Interviewer: The target is a HigA family addiction module antitoxin from Piscirickettsia salmonis, possibly just one domain of it.

Target sequence: MSRMHNPPHPGLLLAEMCDGIKEEQGLSRNAIAKHLKVTPGALSNVINGKASVTATMAIKLSKAFSVSAETWLRMQEAFDLWQAEKACKREKIEPLFKPSV

Starting minibinder: SERERRAERFRELFQLLDRIAQIVGAEDPAATQIVARLMIKAVRRESGKGAPPERDIFEEVRDYLREELETADPEDRPVIERILEIIEEAEAAQ

In silico complex, binder last:
Amino acid sequence: MSRMHNPPHPGLLLAEMCDGIKEEQGLSRNAIAKHLKVTPGALSNVINGKASVTATMAIKLSKAFSVSAETWLRMQEAFDLWQAEKACKREKIEPLFKPSV
Amino acid sequence: SERERRAERFRELFQLLDRIAQIVGAEDPAATQIVARLMIKAVRRESGKGAPPERDIFEEVRDYLREELETADPEDRPVIERILEIIEEAEAAQ
């Protein structure tokens, strides 16, 4: 089975990068969190998709990894929009602005 | 050292992918999702190896894109083709 067509949460990329650093350099996720100046819980929550990549987190990630803050935020935006569209697909919301007759 | 060469290859590869993401994201924000998939694929394939791949990073990314093209929804094909054009332009400018 190939990949699901869901946009990945940016935490998936972050998890893969952390795993790569552990393999190459022996740094644990806790050590990576310390390097990023975030708590291990904050890092874990992003990795697991429980927290969004905020602008502050995106800046920190861009300093540590070769992925710009804009790219991190666009990945988060795409995931959030897909989730929201799915969650809201049965809601009927009419335009508030309507042309007069 | 070998570890330093692997780290530099990772950096170069992700700098290229990030440049692509910035260009296509400005044109079509949804296109960032295709580059995100390329980035995940790149981490998985480049991680944990002893010696780095000998292939040029432009050829490596082109191969990732050809793989995406084989399974792409029709609406994603123009974006993948646009990314291939960006890579060709970047390589020609070297």

Where is the site?

Designer: It covers the target's N-terminal stretch through P8, a helical surface from L12 to E24, and the region from S66 to A78. All structures and binding outcomes here come from computation, not measurement.

Interviewer: How does the binder mutant R11L+T32V+Q33I+A36I fare?

Designer: Originally R11 grazes target S66, while T32, Q33 and A36 rest against target R74, P7 and M75, respectively. Predicted binding is reduced. I33 adds target P8 and I36 adds target L13, but V32 nearly loses target R74. The branched side chains may fit awkwardly despite their extra reach.

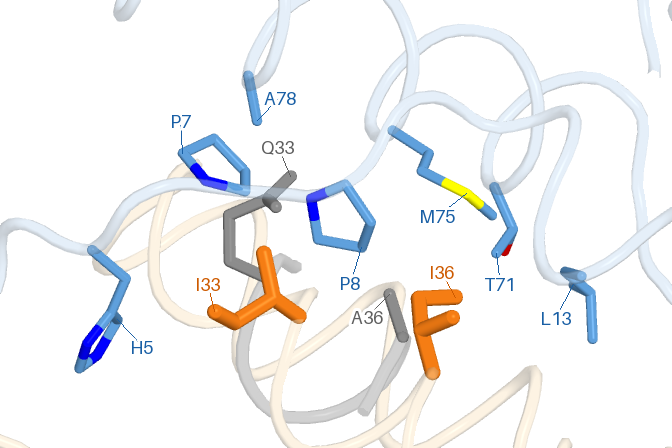
Q33I and A36I near target P7, P8, L13 and M75, with old side chains gray, new ones orange and target residues blue. Throughout, dashed lines are the polar contacts of just the one model drawn; some don't hold up in repeat predictions, and the text doesn't count them.

Interviewer: What about F14W+V43K+K49L+D73N?

Designer: F14 lies against target M17, S66 and V67, and V43 against target E16 and M17; K49 and D73 make only glancing contact. Predicted affinity falls sharply, and no reliable pose emerges. A bulkier ring or a charge beside the target's methionine could be responsible.

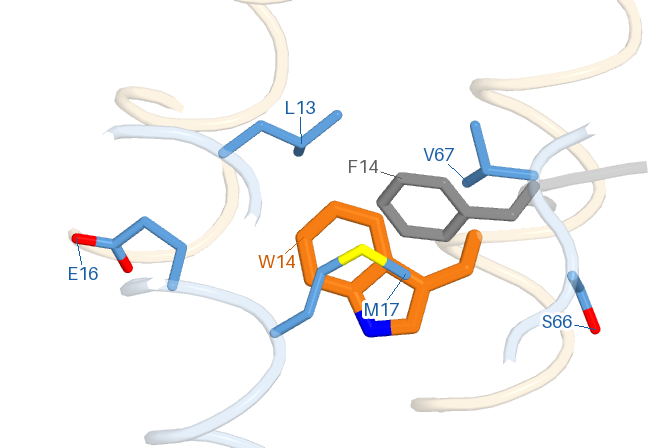
F14W beside target M17, S66 and V67.

Interviewer: And R11K+D18Y+A26D+V43K?

Designer: Besides V43, the main contact here is D18, which hydrogen-bonds to target S68 and T71; R11 and A26 are peripheral. The predicted effect is strongly negative, again without a dependable pose. Tyrosine probably cannot reproduce aspartate's compact hydrogen bonding, though V43K is also suspect.

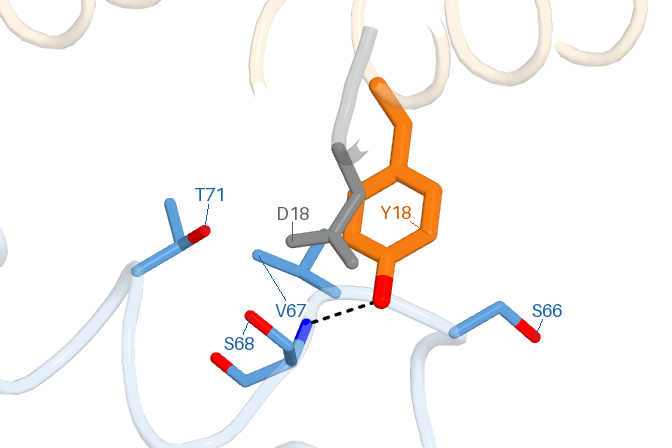
D18Y with target V67, S68 and T71.

Interviewer: What happens with R3H+D18S+M39I+V43A?

Designer: This replaces D18 and V43 again, plus M39, which touches target L13 and V67, and binder R3, which skims target E24. It scores far below the starting design and cannot be placed confidently. Shorter side chains may leave hydrogen bonds unmade and hydrophobic surface uncovered.

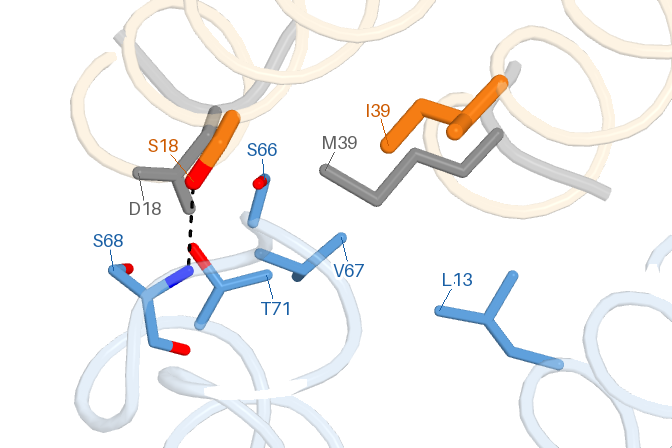
D18S and M39I around target L13, V67, S68 and T71.

Interviewer: How about E12N+F14L+Q33N+E89A?

Designer: F14 covers target M17, S66 and V67, Q33 meets target P7, and both glutamates lack steady contacts. Predicted binding is improved, making this the working design. L14 keeps only target S66, N33 retains target P7, and M39 gains target T71, while two bonds to target E24 disappear. The contacts do not explain the gain.

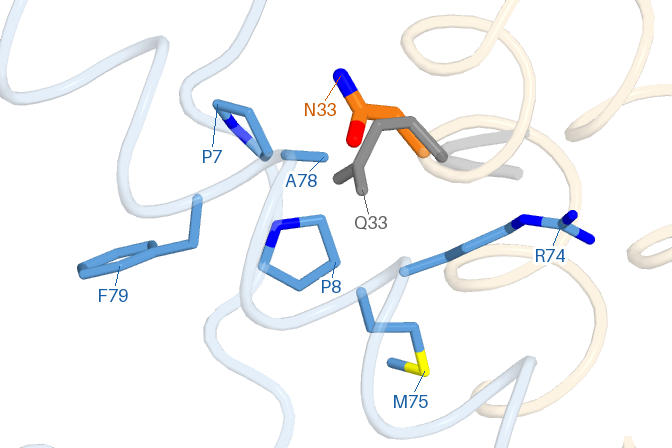
Q33N near target P7 and P8.

Interviewer: From there, what does L14F+G25E+A36L+E75Y do?

Designer: L14 touches target S66, A36 sits against target M75, G25 brushes target R74, and E75 has no steady partner. Predicted binding is essentially unchanged. E25 forms a salt bridge with target R74, and the other three make new nonpolar contacts. Losses elsewhere, including Q22's backbone hydrogen bond to target R74, may cancel these gains.

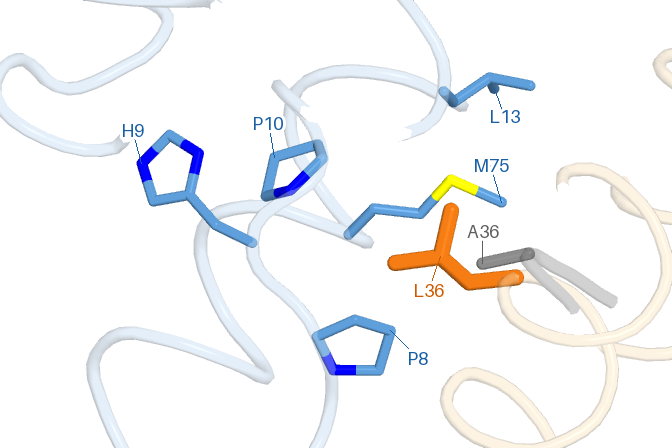
A36L among target P8, L13 and M75.

Interviewer: And N12E+N33Q+R45K+D73S?

Designer: Only N33 has a steady contact, with target P7. This scores level with the working design. Q33 also reaches target M4, while M39 loses target T71. Since two earlier mutations are reversed here, neither seems essential to that earlier gain.

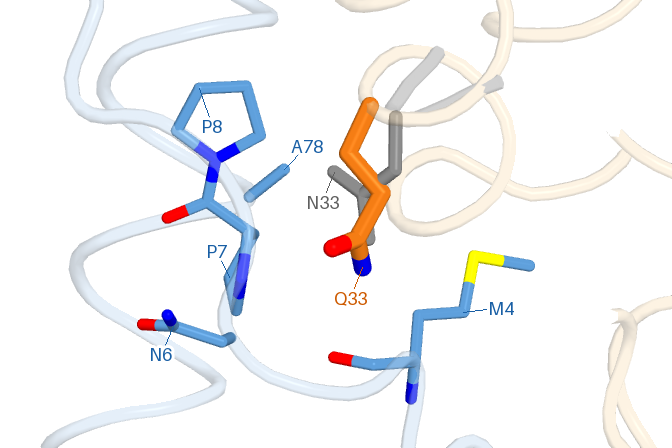
N33Q beside target M4 and P7.

Interviewer: What comes of R37N+E75R?

Designer: R37 only skims target H5, and E75 has no lasting contact. The predicted effect is neutral. N37 meets target R3, R75 grazes target H5, and binder V79 picks up target M4. These contacts may be too peripheral to matter.

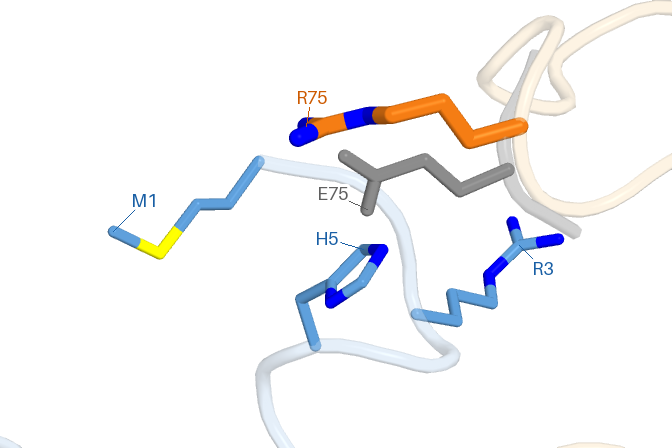
E75R near target R3 and H5.

Interviewer: How does T32L+K49R compare?

Designer: T32 lies against target R74 and M75, while K49, in a loop, has no steady partner. Predicted affinity rises, and both mutations enter the working design. L32 rests along target R74, and R49 forms a salt bridge with target E23. Leucine may suit arginine's nonpolar stem, but either mutation could supply the gain.

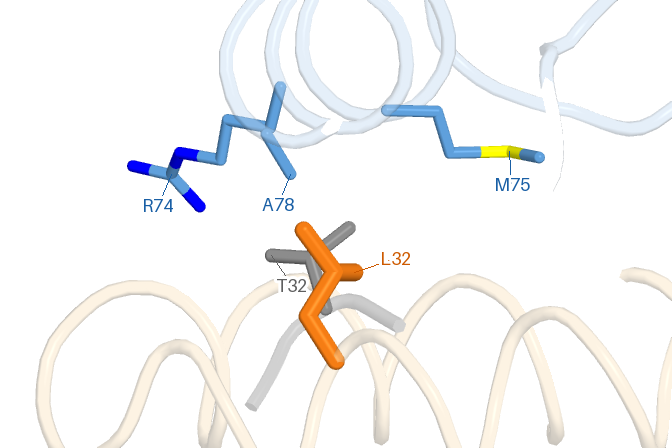
T32L with target R74, M75 and A78.

Interviewer: What about R11M+I40R?

Designer: R11 grazes target S66, and I40 nestles among target P8, L12 and L13. The mutant is inferior by the score. M11 remains marginal, while R40 trades target P8 for E16 without making a salt bridge. This hydrophobic patch probably accommodates a charge poorly.

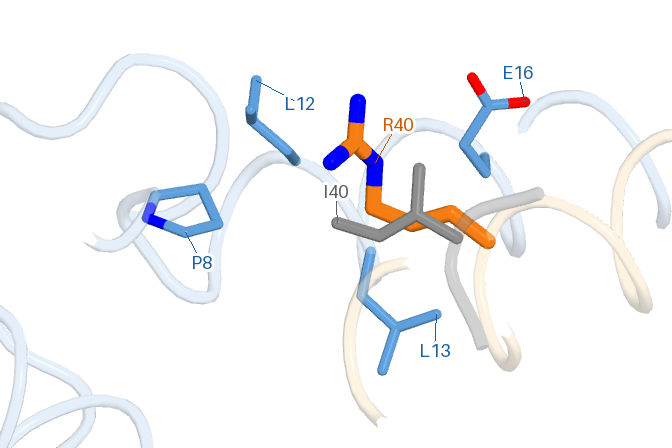
I40R among target P8, L12, L13 and E16.

Interviewer: And R3Y+P29N+A30G+L32K?

Designer: Binder R3 pairs with target E24, P29 touches target M4, A30 brushes target S2 and M4, and L32 leans on target R74. Predicted binding is reduced. Y3 keeps contact without the salt bridge, and N29 and K32 lose their partners. Target R74 may repel the lysine, and glycine could loosen the helix.

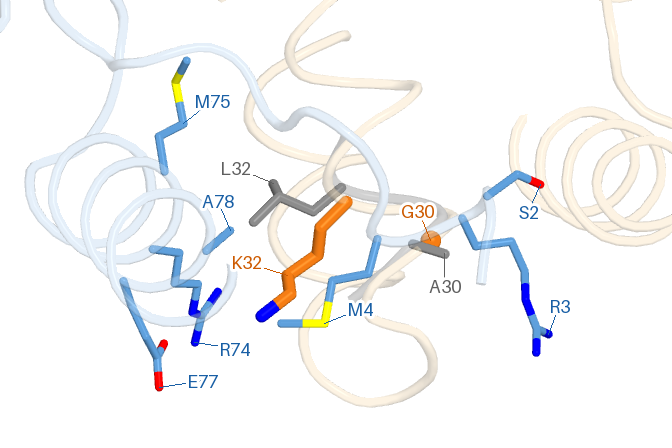
L32K and A30G near target S2, M4 and R74.

Interviewer: Where does R3N+N33F+I40K+S47L land?

Designer: Binder R3 and I40 start as just described; N33 touches target P7 and hydrogen-bonds to the target's H5 backbone, and S47 skims target G20. It scores below the working design. F33 and L47 gain contacts, but the salt bridge and hydrogen bond vanish, and K40 touches only target E16. Abandoning the leucine patch plausibly contributes.

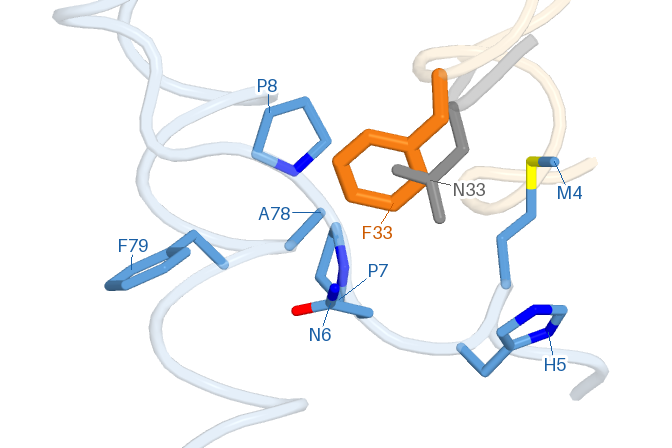
N33F beside target H5, P7, P8 and A78.

Interviewer: What does V24E+A30V+L32I+E70A do?

Designer: A30 brushes target S2 and M4, L32 meets target R74, and the other two lack steady contacts. Predicted affinity holds about steady. V30 reaches target R3 and M4, and I32 covers target R74 and M75. Isoleucine appears to be an adequate substitute for leucine here.

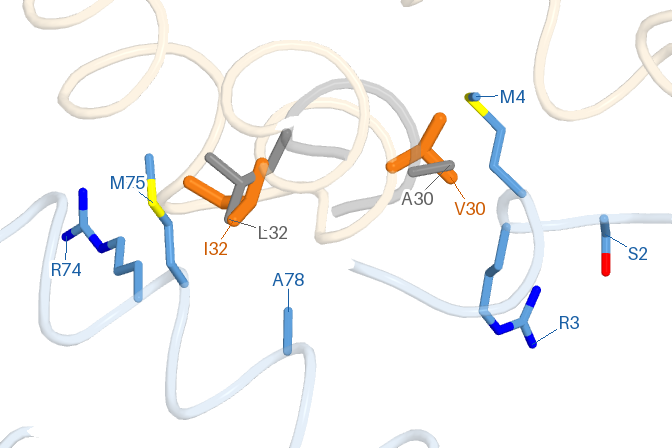
L32I and A30V with target R3, M4, R74 and M75.

Interviewer: And A30V+E67R?

Designer: A30 has that same light contact, and E67 no steady one. Predicted binding is about unchanged, so neither is kept. V30 settles against target M4 and H5, but Q22 loses its backbone bond to target R74, perhaps offsetting any benefit.

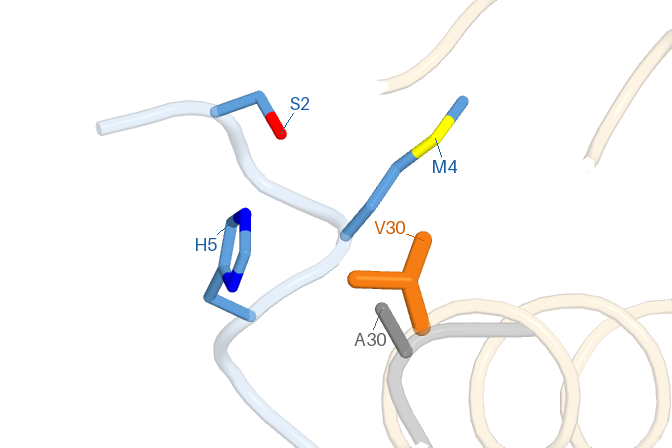
A30V near target S2, M4 and H5.

Interviewer: How does A21G+I40T+V43P+E75R fare?

Designer: I40 and V43 cover the target's P8, L12, L13, E16 and M17. A21 grazes target T71, and E75 now hydrogen-bonds to target H5. Predicted binding is greatly reduced, with no trustworthy pose. Proline and glycine may destabilize both main binding helices, while threonine offers less hydrophobic surface.

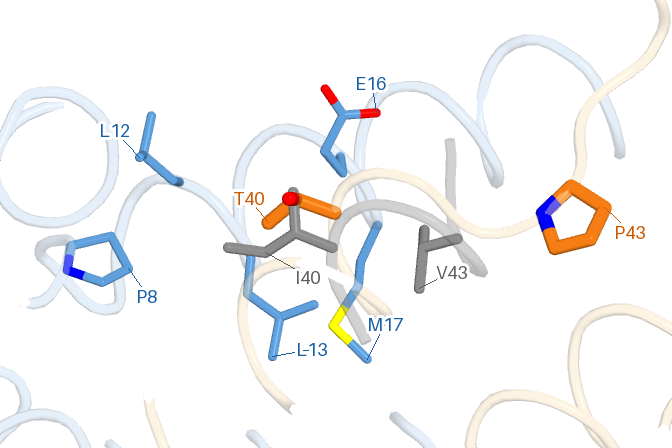
I40T and V43P facing target L12, L13, E16 and M17.

Interviewer: What about D28Y+P29M+R37L+S47N?

Designer: D28 hydrogen-bonds to target S2, P29 touches target M4, and R37 and S47 skim target H5 and G20, respectively. The mutant is far inferior by the score. The binder shifts: L37 meets target P8, L12 and L13, and M29 moves to target R74 and M75, while L32 and N33 lose their partners. The new hydrophobic residues may favor a poorer arrangement.

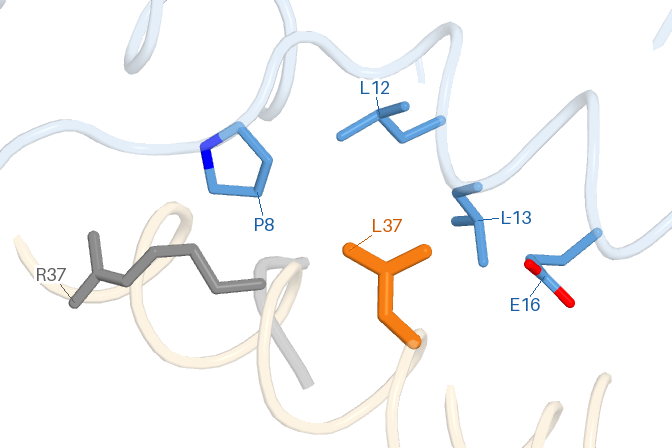
R37L near target P8, L12 and L13, with the old binder laid onto the new pose.

Interviewer: And A30V+R44F+E46N+R49H?

Designer: R44 and R49 form salt bridges with target E16 and E23, respectively; A30 brushes target S2 and M4, and E46 has no steady partner. The predicted effect is positive, and all four are kept. Both bridges go, but F44 lies against target E16, V30 meets target M4 and H5, and binder I34 gains target M4. Closer packing may help, though the two other mutants containing A30V show no gain.

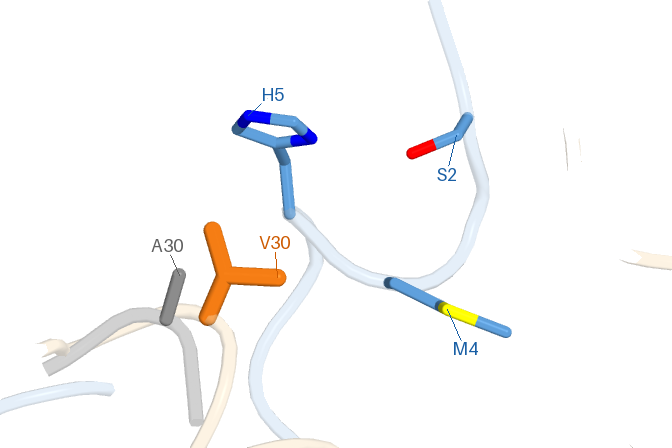
A30V beside target M4 and H5.

Interviewer: Which design is best overall?

Designer: That one, which scores far above the start and has a confidently predicted interface.

Final sequence: SERERRAERFRNLLQLLDRIAQIVGAEDPVALNIVARLMIKAVFRNSGHGAPPERDIFEEVRDYLREELETADPEDRPVIERILEIIEAAEAAQ

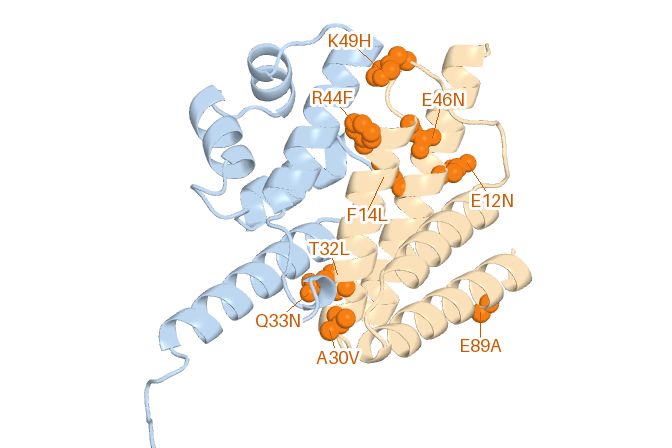
The final complex, with the target pale blue, the binder pale orange and side chains that differ from the start as orange spheres.

Interviewer: So what does this target want from a binder?

Designer: The predictions favor a hydrophobic face on the binder's second helix: M39 against target L13, V67 and T71, I40 against target P8, L12 and L13, and V43 against target E16 and M17. Beside it, they favor aspartate at binder 18, hydrogen-bonding to target S68 and T71. Every mutant replacing D18, I40 or V43 scores lower, although none changes one alone.

Leucine or isoleucine suits binder 32, along target R74. In the best model, binder V30, I34 and I80 gather around target M4, N33 and R37 hydrogen-bond to the target's N-terminal backbone, and R6 pairs with target E24. The salt bridges from binder 44 and 49 appear dispensable.

The predictions argue against positive charge at binder 32, 40 or 43, against glycine or proline in the middle of the binding helices, and against adding hydrophobic contacts at the cost of the existing pose.